# Designing a minibinder against holo-[acyl-carrier-protein] synthase

The surface covered by this binder was mostly beta strand, studded with isoleucine, leucine and valine and bordered by loops with polar and charged side chains. It belonged to holo-[acyl-carrier-protein] synthase from Mollicutes.

Target sequence: MINNVGIDIVENKRIKLKKEFIIKVLSTNEIQTFNTKTKKQKKEFLAGRWAVKEAIIKTLDQAISMNKIDIEYVNQKPVIQNKELQNILISISHEKKYAIGIALKQSDNK

Starting binder, 66 residues: SETTPRELLRLFEAAYAAIPPGFRTPGMRRRIRNAIAYLRELRDGGEPLTDAYGERVLSLAQSPPN

The predicted pose of the binder on its target:
């Protein structure tokens, strides 16, 4: 059963490609992927990761730094790699101007 | 304190409405409208938001990887 939800929207124009912001949002693994992108792709990538990490955090009882959340695409779907967060299912929807992040937290009881 | 299809539907509708109509691409409109339509069916059927239904909503909303 789904027992919590987070949704967040990021407008791509709000993204500033400053080091301080990048290291606040992205995990070390995600920075490696980010560094392979063009400037336009970097803004889109960062907007998507910001939106979905804000959505993830809304499902949690305790604060966690966004850069501690590690996301990788597995079989064309975004998946949280952190073992403690694997009961959270996510989706990222990218468009030209906006990114939408969606997080659904599964019940701890199976 | 379960999340219901009604609650998730309200959040999707609010998120979609926050994007100006001129910035909604055909792909975004289709994906988000499909997710909304599915959630409305679940709400109208009195369904709980099961893990399987939640996964379906995410699949409908998912865009290709960047």
């Amino acid at each position: 059963m789904i027992n919590n939800v987070g949704i967040d929207i990021v407008e791509n124009k709000r993204i500033k490609l400053k080091k301080e912001f990048i290291i606040k949002v992205l995990s070390t693994n995600e920075i490696q992927t980010f560094n392979t992108k063009t400037k336009k792709q970097k803004k889109e990538f960062l907007a998507g990761r910001w939106a979905v990490k804000e959505a993830i955090i809304k499902t949690l009882d305790q604060a966690i730094s966004m850069n501690k959340i590690d996301i990788e695409y597995v079989n064309q779907k975004p998946v949280i790699q952190n073992k403690e967060l694997q009961n959270i299912l996510i989706s990222i929807s990218h468009e030209k101007k906006y990114a939408i992040g969606i997080a659904l937290k599964q019940s701890d009881n199976k | 304190s379960e999340t219901t299809p009604r609650e998730l539907l309200r959040l999707f509708e609010a998120a979609y409405a926050a994007i100006p109509p001129g910035f909604r691409t055909p792909g975004m409109r289709r994906r988000i409208r499909n997710a909304i339509a599915y959630l409305r069916e679940l709400r109208d059927g009195g369904e709980p938001l099961t893990d399987a239904y939640g996964e379906r909503v995410l699949s409908l909303a998912q865009s290709p990887p960047n």

Every structure and binding effect described here was computed, not measured. Each candidate was built on the best design so far, called the reference, and its mutations were kept only if it displaced that reference. Mutations always refer to the binder.

## The helices and the C-terminal tail

The first candidate was E7M+A15R+P48T. Binder E7 grazed target V5, A15 lay against target I9, and P48 against target M1. The variant was predicted to be less able to bind. It had no reliable docked structure, so no single mutation could be blamed.

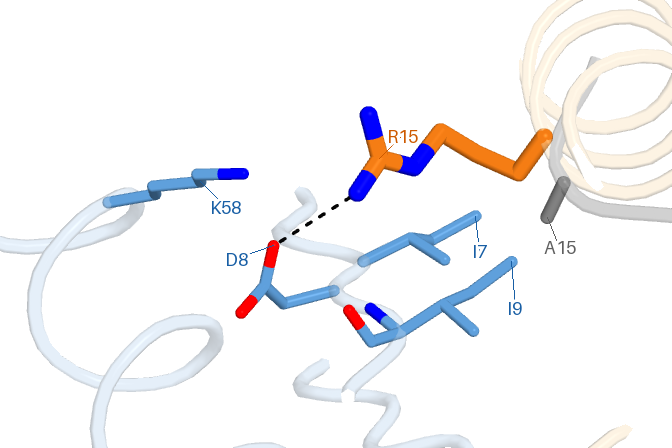
A15R near target I7, D8, I9 and K58, with the old side chain gray, the new one orange and target residues blue. The close-ups each come from a single predicted structure, whose polar contacts are dashed; the text counts only contacts that most of the models share.

In L49F+S63T+P65V, the original L49 paired backbones with target I2, S63 hydrogen-bonded to the backbone of target I92 and H94, and P65 rested on target Y73 and Q76. Predicted binding was far below the reference's. No dependable model emerged to show why.

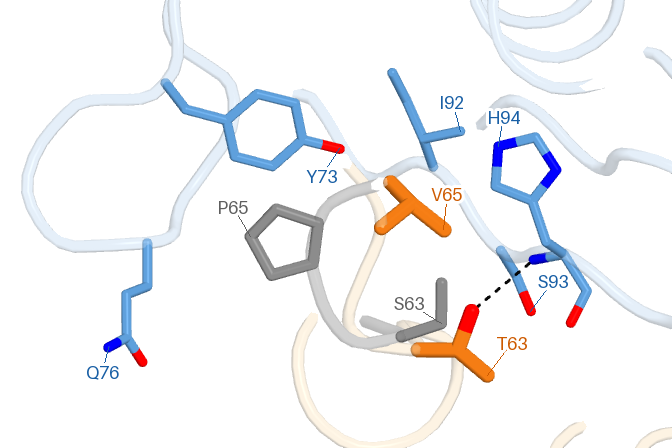
S63T and P65V beside target Y73, Q76 and I92 to H94.

A61Q+Q62W+S63Y changed three consecutive residues that hydrogen-bonded along target S91 to H94. The computed verdict was much weaker binding. The binder's placement was uncertain, but three larger side chains may have crowded a stretch that ran close to the target's backbone.

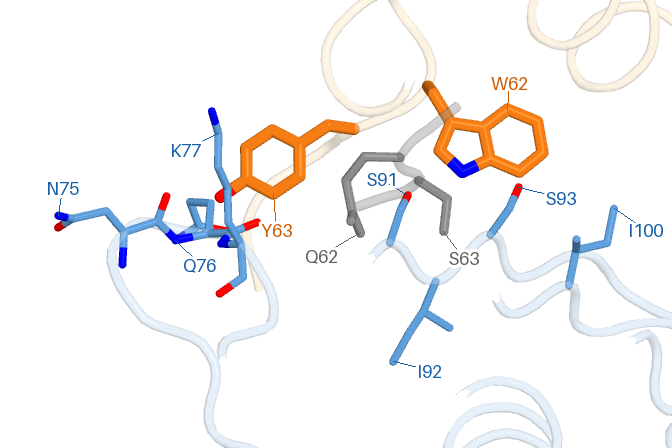
Q62W and S63Y, laid onto the earlier design's pose, near target N75 to K77 and S91 to S93.

M28H+L58I+S63Q replaced M28, which touched target E95, along with S63 and L58, which nestled among target L89, I90, S91, I102 and L104. It was classed as strongly affinity-lowering in the prediction. Without a trustworthy complex, the three effects could not be separated.

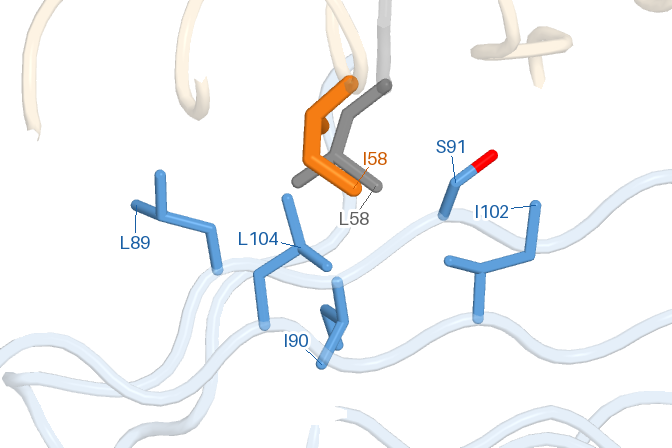
L58I among target L89, I90, S91, I102 and L104.

Next came M28L+I32L+E47L. M28 met target E95, I32 leaned on target I100, and E47 had no lasting partner. Modelled affinity appeared higher, and all three mutations entered the reference. L28 kept the E95 contacts, L32 only brushed I100, L47 stayed off the target, and binder A61 lost its bond to target S93. These contacts did not explain the gain.

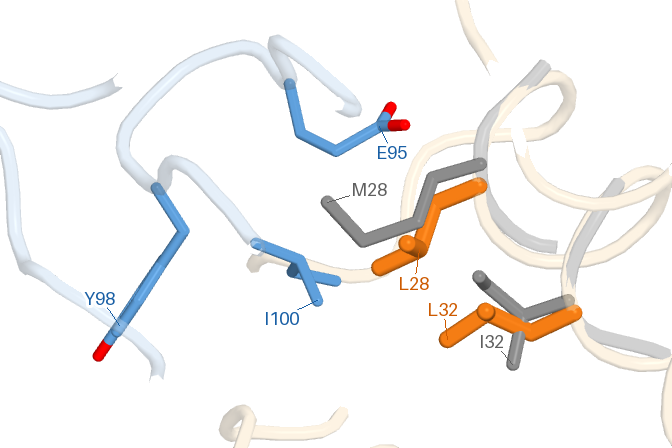
M28L and I32L near target E95, Y98 and I100.

## The target's first strand and its neighbors

L11R altered a leucine in the first helix that sat against target V5. Its predicted affinity came out behind the reference's. The arginine reached target V5 and I7, while binder I19 lost touch with target I100. A charged group was probably a poor match for this nonpolar patch.

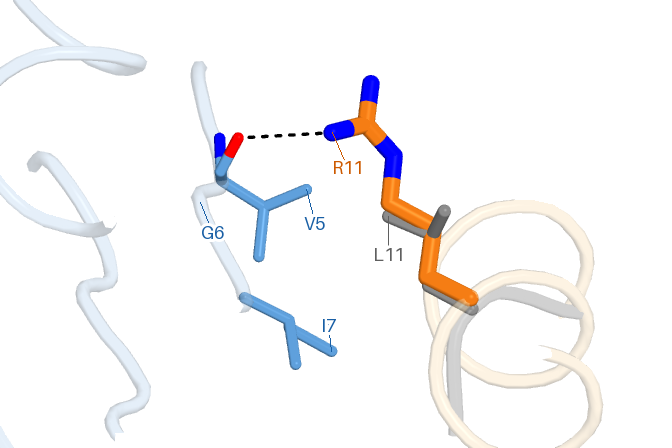
L11R beside target V5, G6 and I7.

T3A+P48V+S63T changed T3, which bonded to the backbone of target I2 and N4 and touched V5, together with P48 on target M1 and S63 on the strand at target I92. This was expected to leave the binder far less able to bind. No convincing arrangement was found, as with every earlier enlargement at position 63.

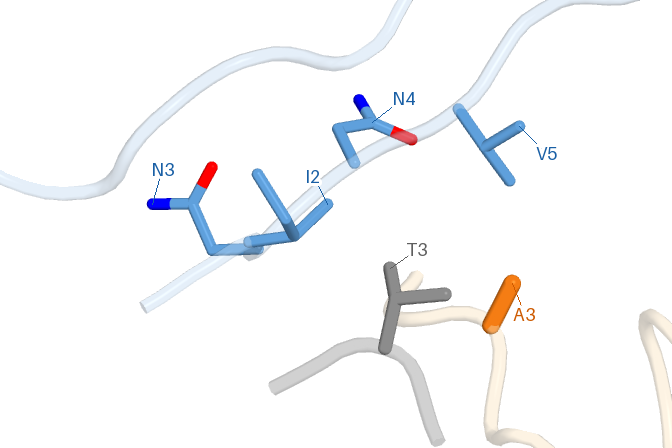
T3A, laid onto the earlier design's pose, beside target I2 to V5.

In I19V+G54A, the original I19 contacted target I9, Y98 and I100, while G54 skimmed target L104. Predicted binding was better than the reference's, so both mutations were carried forward. V19 touched the target only lightly, but A54 packed against target I2, and binder R24, T25 and L28 gained target K97, Y98 and S93, respectively. A few other contacts disappeared. Alanine may have steadied the third helix, or valine may have let nearby residues settle; neither was tested alone.

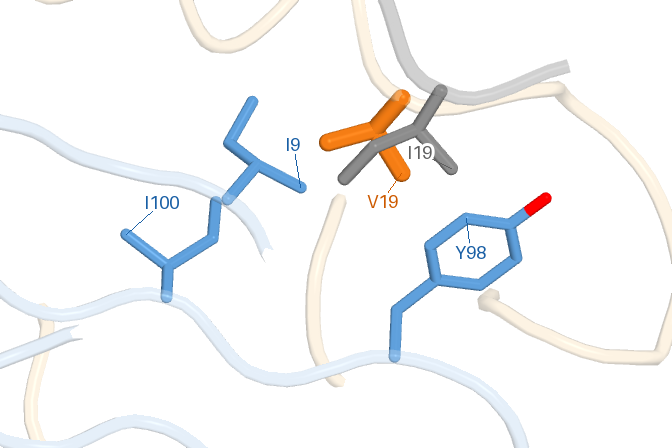
I19V near target I9, Y98 and I100.

## The target's turn at E95 and the surface around Y73

R24H+L28F replaced R24, which lay along target K97, and L28, which covered target S93, E95 and I100. The calculation pointed to weaker binding. H24 made no stable contact, F28 no longer reached S93, and binder R31 lost its bond to the backbone of target H94. A rigid ring at 28 may have fitted less well, though the loss at 24 could also have mattered.

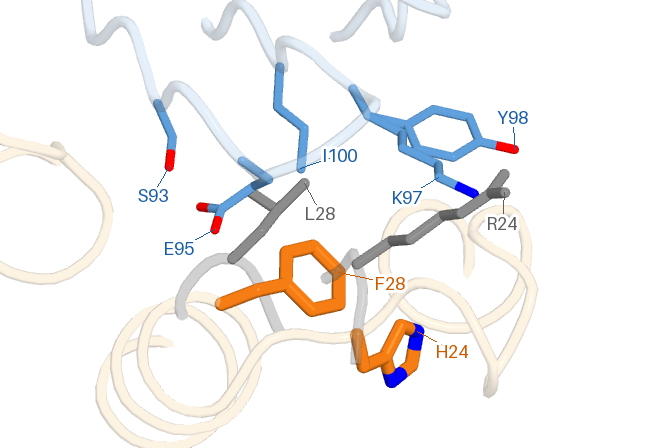
L28F and R24H near target S93, E95, K97, Y98 and I100.

V19L+P65N changed the valine grazing target I9 and I100 and the proline on target Y73 and Q76. The prediction marked it as sharply affinity-lowering. L19 met target Y98, N65 kept only Y73, and the recently gained contacts of binder R24, T25 and L28 vanished. Either mutation could have been responsible.

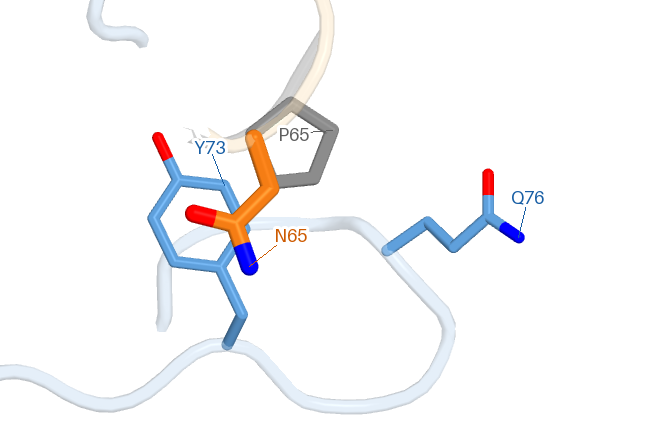
P65N beside target Y73 and Q76.

G27D replaced a glycine in the second helix whose backbone hydrogen-bonded to target E95. Computed affinity was much lower than the reference's. The aspartate lost that bond and scarcely reached E95, plausibly because the two negative charges repelled each other.

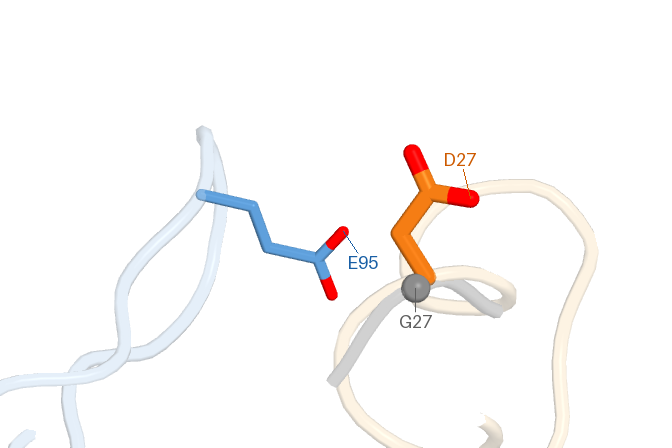
G27D beside target E95.

N66Q lengthened the binder's last side chain by one methylene. The asparagine had hydrogen-bonded to target H94 and, through a backbone contact, to target K37. Predicted affinity came out far behind. Glutamine held H94 but lost K37, suggesting that both bonds required the shorter residue's geometry.

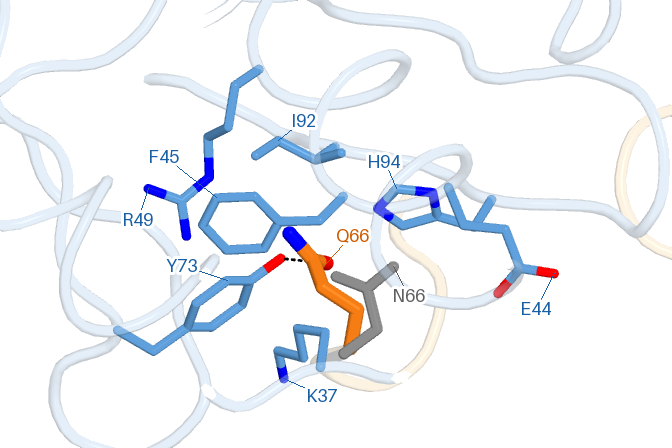
N66Q among target K37, E44, F45, R49, Y73, I92 and H94.

P65R changed only the proline resting on target Y73 and Q76. The variant was predicted to be much less able to bind. Arginine retained Y73 but not Q76, and it probably also loosened a tail that proline had stiffened.

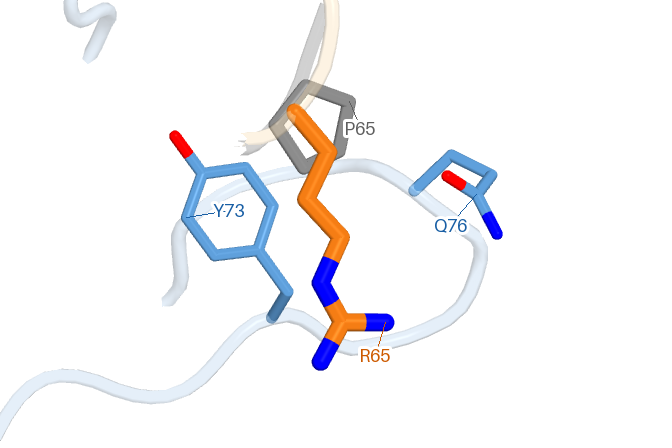
P65R beside target Y73 and Q76.

## The target's strand from S91 to H94 and its flanks

S1Y+P20I+S63H replaced S1, loosely beside target I2 and N3, P20, on target Y98, and S63, bonded to target I92 and H94. Its expected binding was far poorer than the reference's. The complex could not be modelled with confidence, leaving the cause open.

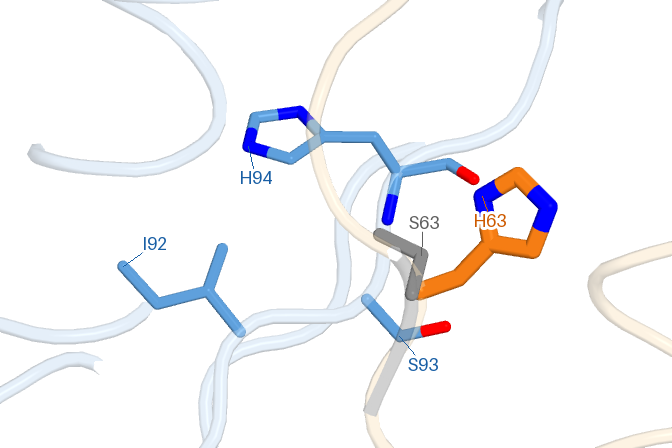
S63H beside target I92, S93 and H94.

P65A put a small nonpolar residue in place of the proline on target Y73 and Q76. The model indicated a large drop in binding. Alanine touched only Y73, and binder Q62 slipped off target P78. Asparagine, arginine and alanine had all lost Q76, so the proline ring itself, in shape or rigidity, seemed to matter.

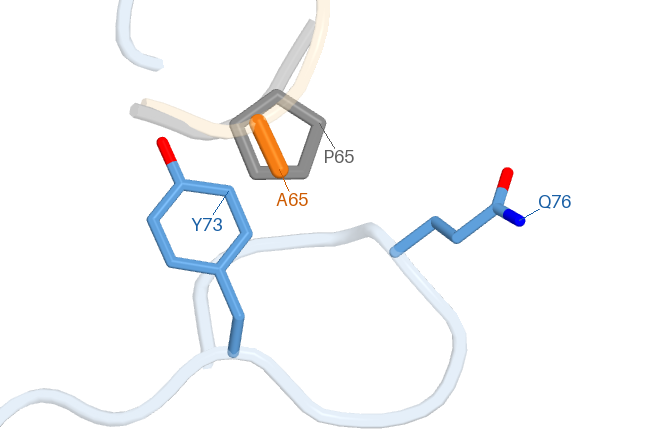
P65A beside target Y73 and Q76.

L49Y+S63H brought aromatic rings to L49, which touched target I2, and to S63, which lay against target S93. It was rated as greatly reducing predicted affinity. Its docking was unresolved, like that of every candidate with a residue larger than serine at 63, though each carried other mutations too.

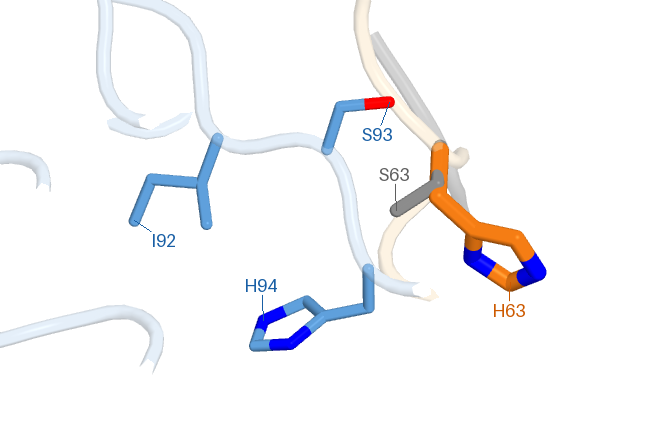
S63H, laid onto the earlier design's pose, beside target I92, S93 and H94.

S63G removed the serine side chain, which touched target S93 and bonded to the backbone of target H94. Modelled affinity was higher, and this candidate became the reference. Glycine kept the backbone pairing with target I92 and added a backbone bond to S93. Binder N66 gained target F45 and R49, and L28 gained target Y98, although R31 lost its salt bridge to target E95 and Q62 left target P78. Glycine's small size and flexibility probably let the tail seat more closely.

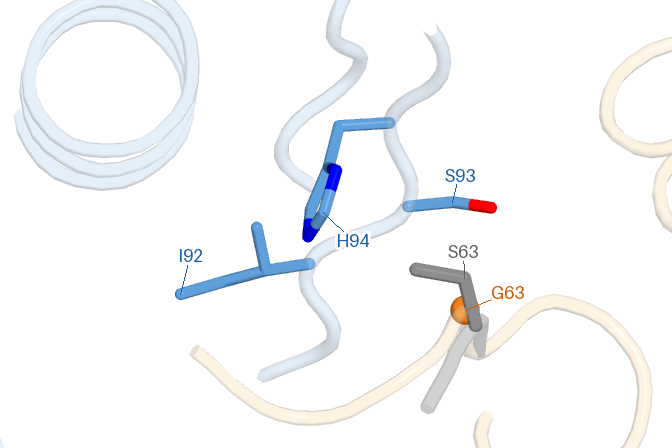
S63G beside target I92, S93 and H94.

L11R+G63S changed the leucine on target V5 and the glycine bonded to target I92 and S93. Computed affinity fell well behind the reference's. R11 hydrogen-bonded to the backbone of V5 and serine recovered its old bonds, but binder L28 lost target S93 and Y98, and Q62 lost its bond to target S91. Both arginine at 11 and serine at 63 had fared worse in single comparisons, so both likely contributed.

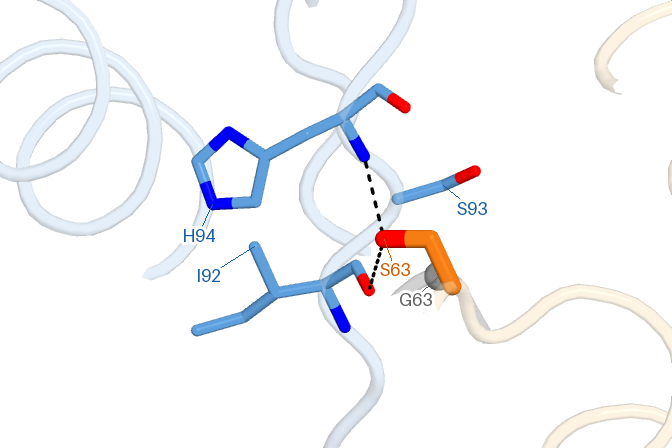
G63S beside target I92, S93 and H94.

L28H replaced the leucine lying across target S93, E95, Y98 and I100. It was predicted to leave the binder less able to bind. Histidine kept those neighbors, added H94 and hydrogen-bonded to S93, and the salt bridge from binder R31 returned. However, binder A61 and G63 lost their bonds to S93, and R31 its bond to H94. As with phenylalanine, a ring here seemed to disturb nearby hydrogen bonds.

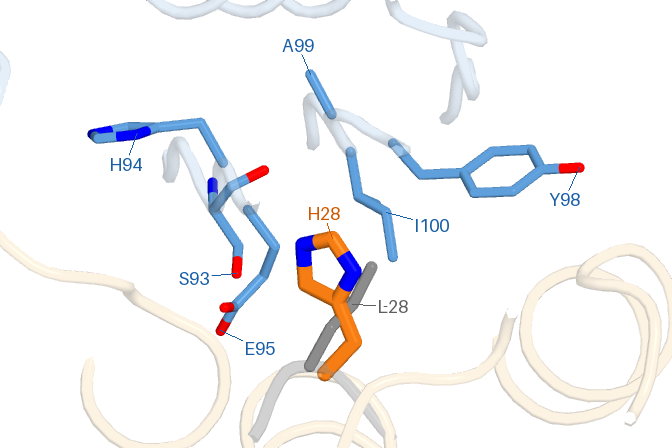
L28H among target S93, H94, E95, Y98, A99 and I100.

## What the target wanted from a binder

The best design overall was the S63G candidate, carrying I19V+M28L+I32L+E47L+G54A+S63G. It had a confidently modelled interface and was predicted to bind far better than the starting binder.

Final binder: SETTPRELLRLFEAAYAAVPPGFRTPGLRRRLRNAIAYLRELRDGGLPLTDAYAERVLSLAQGPPN

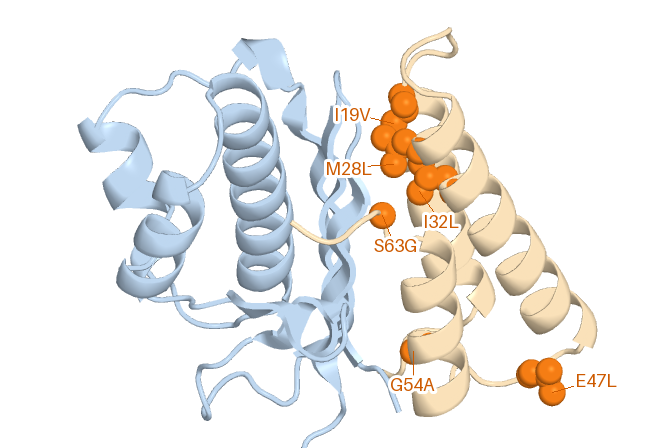
The whole final complex, with the target pale blue, the binder pale orange and side chains that differ from the start as orange spheres.

The predictions favored nonpolar cover for the target's strands. Binder L8, L11, F12 and L58 supplied it over target V5, I7, L89, I102 and L104, although only L11 was tested alone. Near the target's turn they favored glycine at binder position 27 and leucine at 28. Valine at 19 and alanine at 54 were supported only as a pair.

The clearest predicted preferences lay in the binder's tail: glycine at 63 against target I92 and S93, proline at 65 on target Y73 and Q76, and asparagine at 66 among target K37, F45, R49 and H94. The predictions argued against arginine at 11, an acid facing target E95, rings at 28, replacing proline 65 and lengthening residue 66, and they probably disfavored bulk at 63 as well.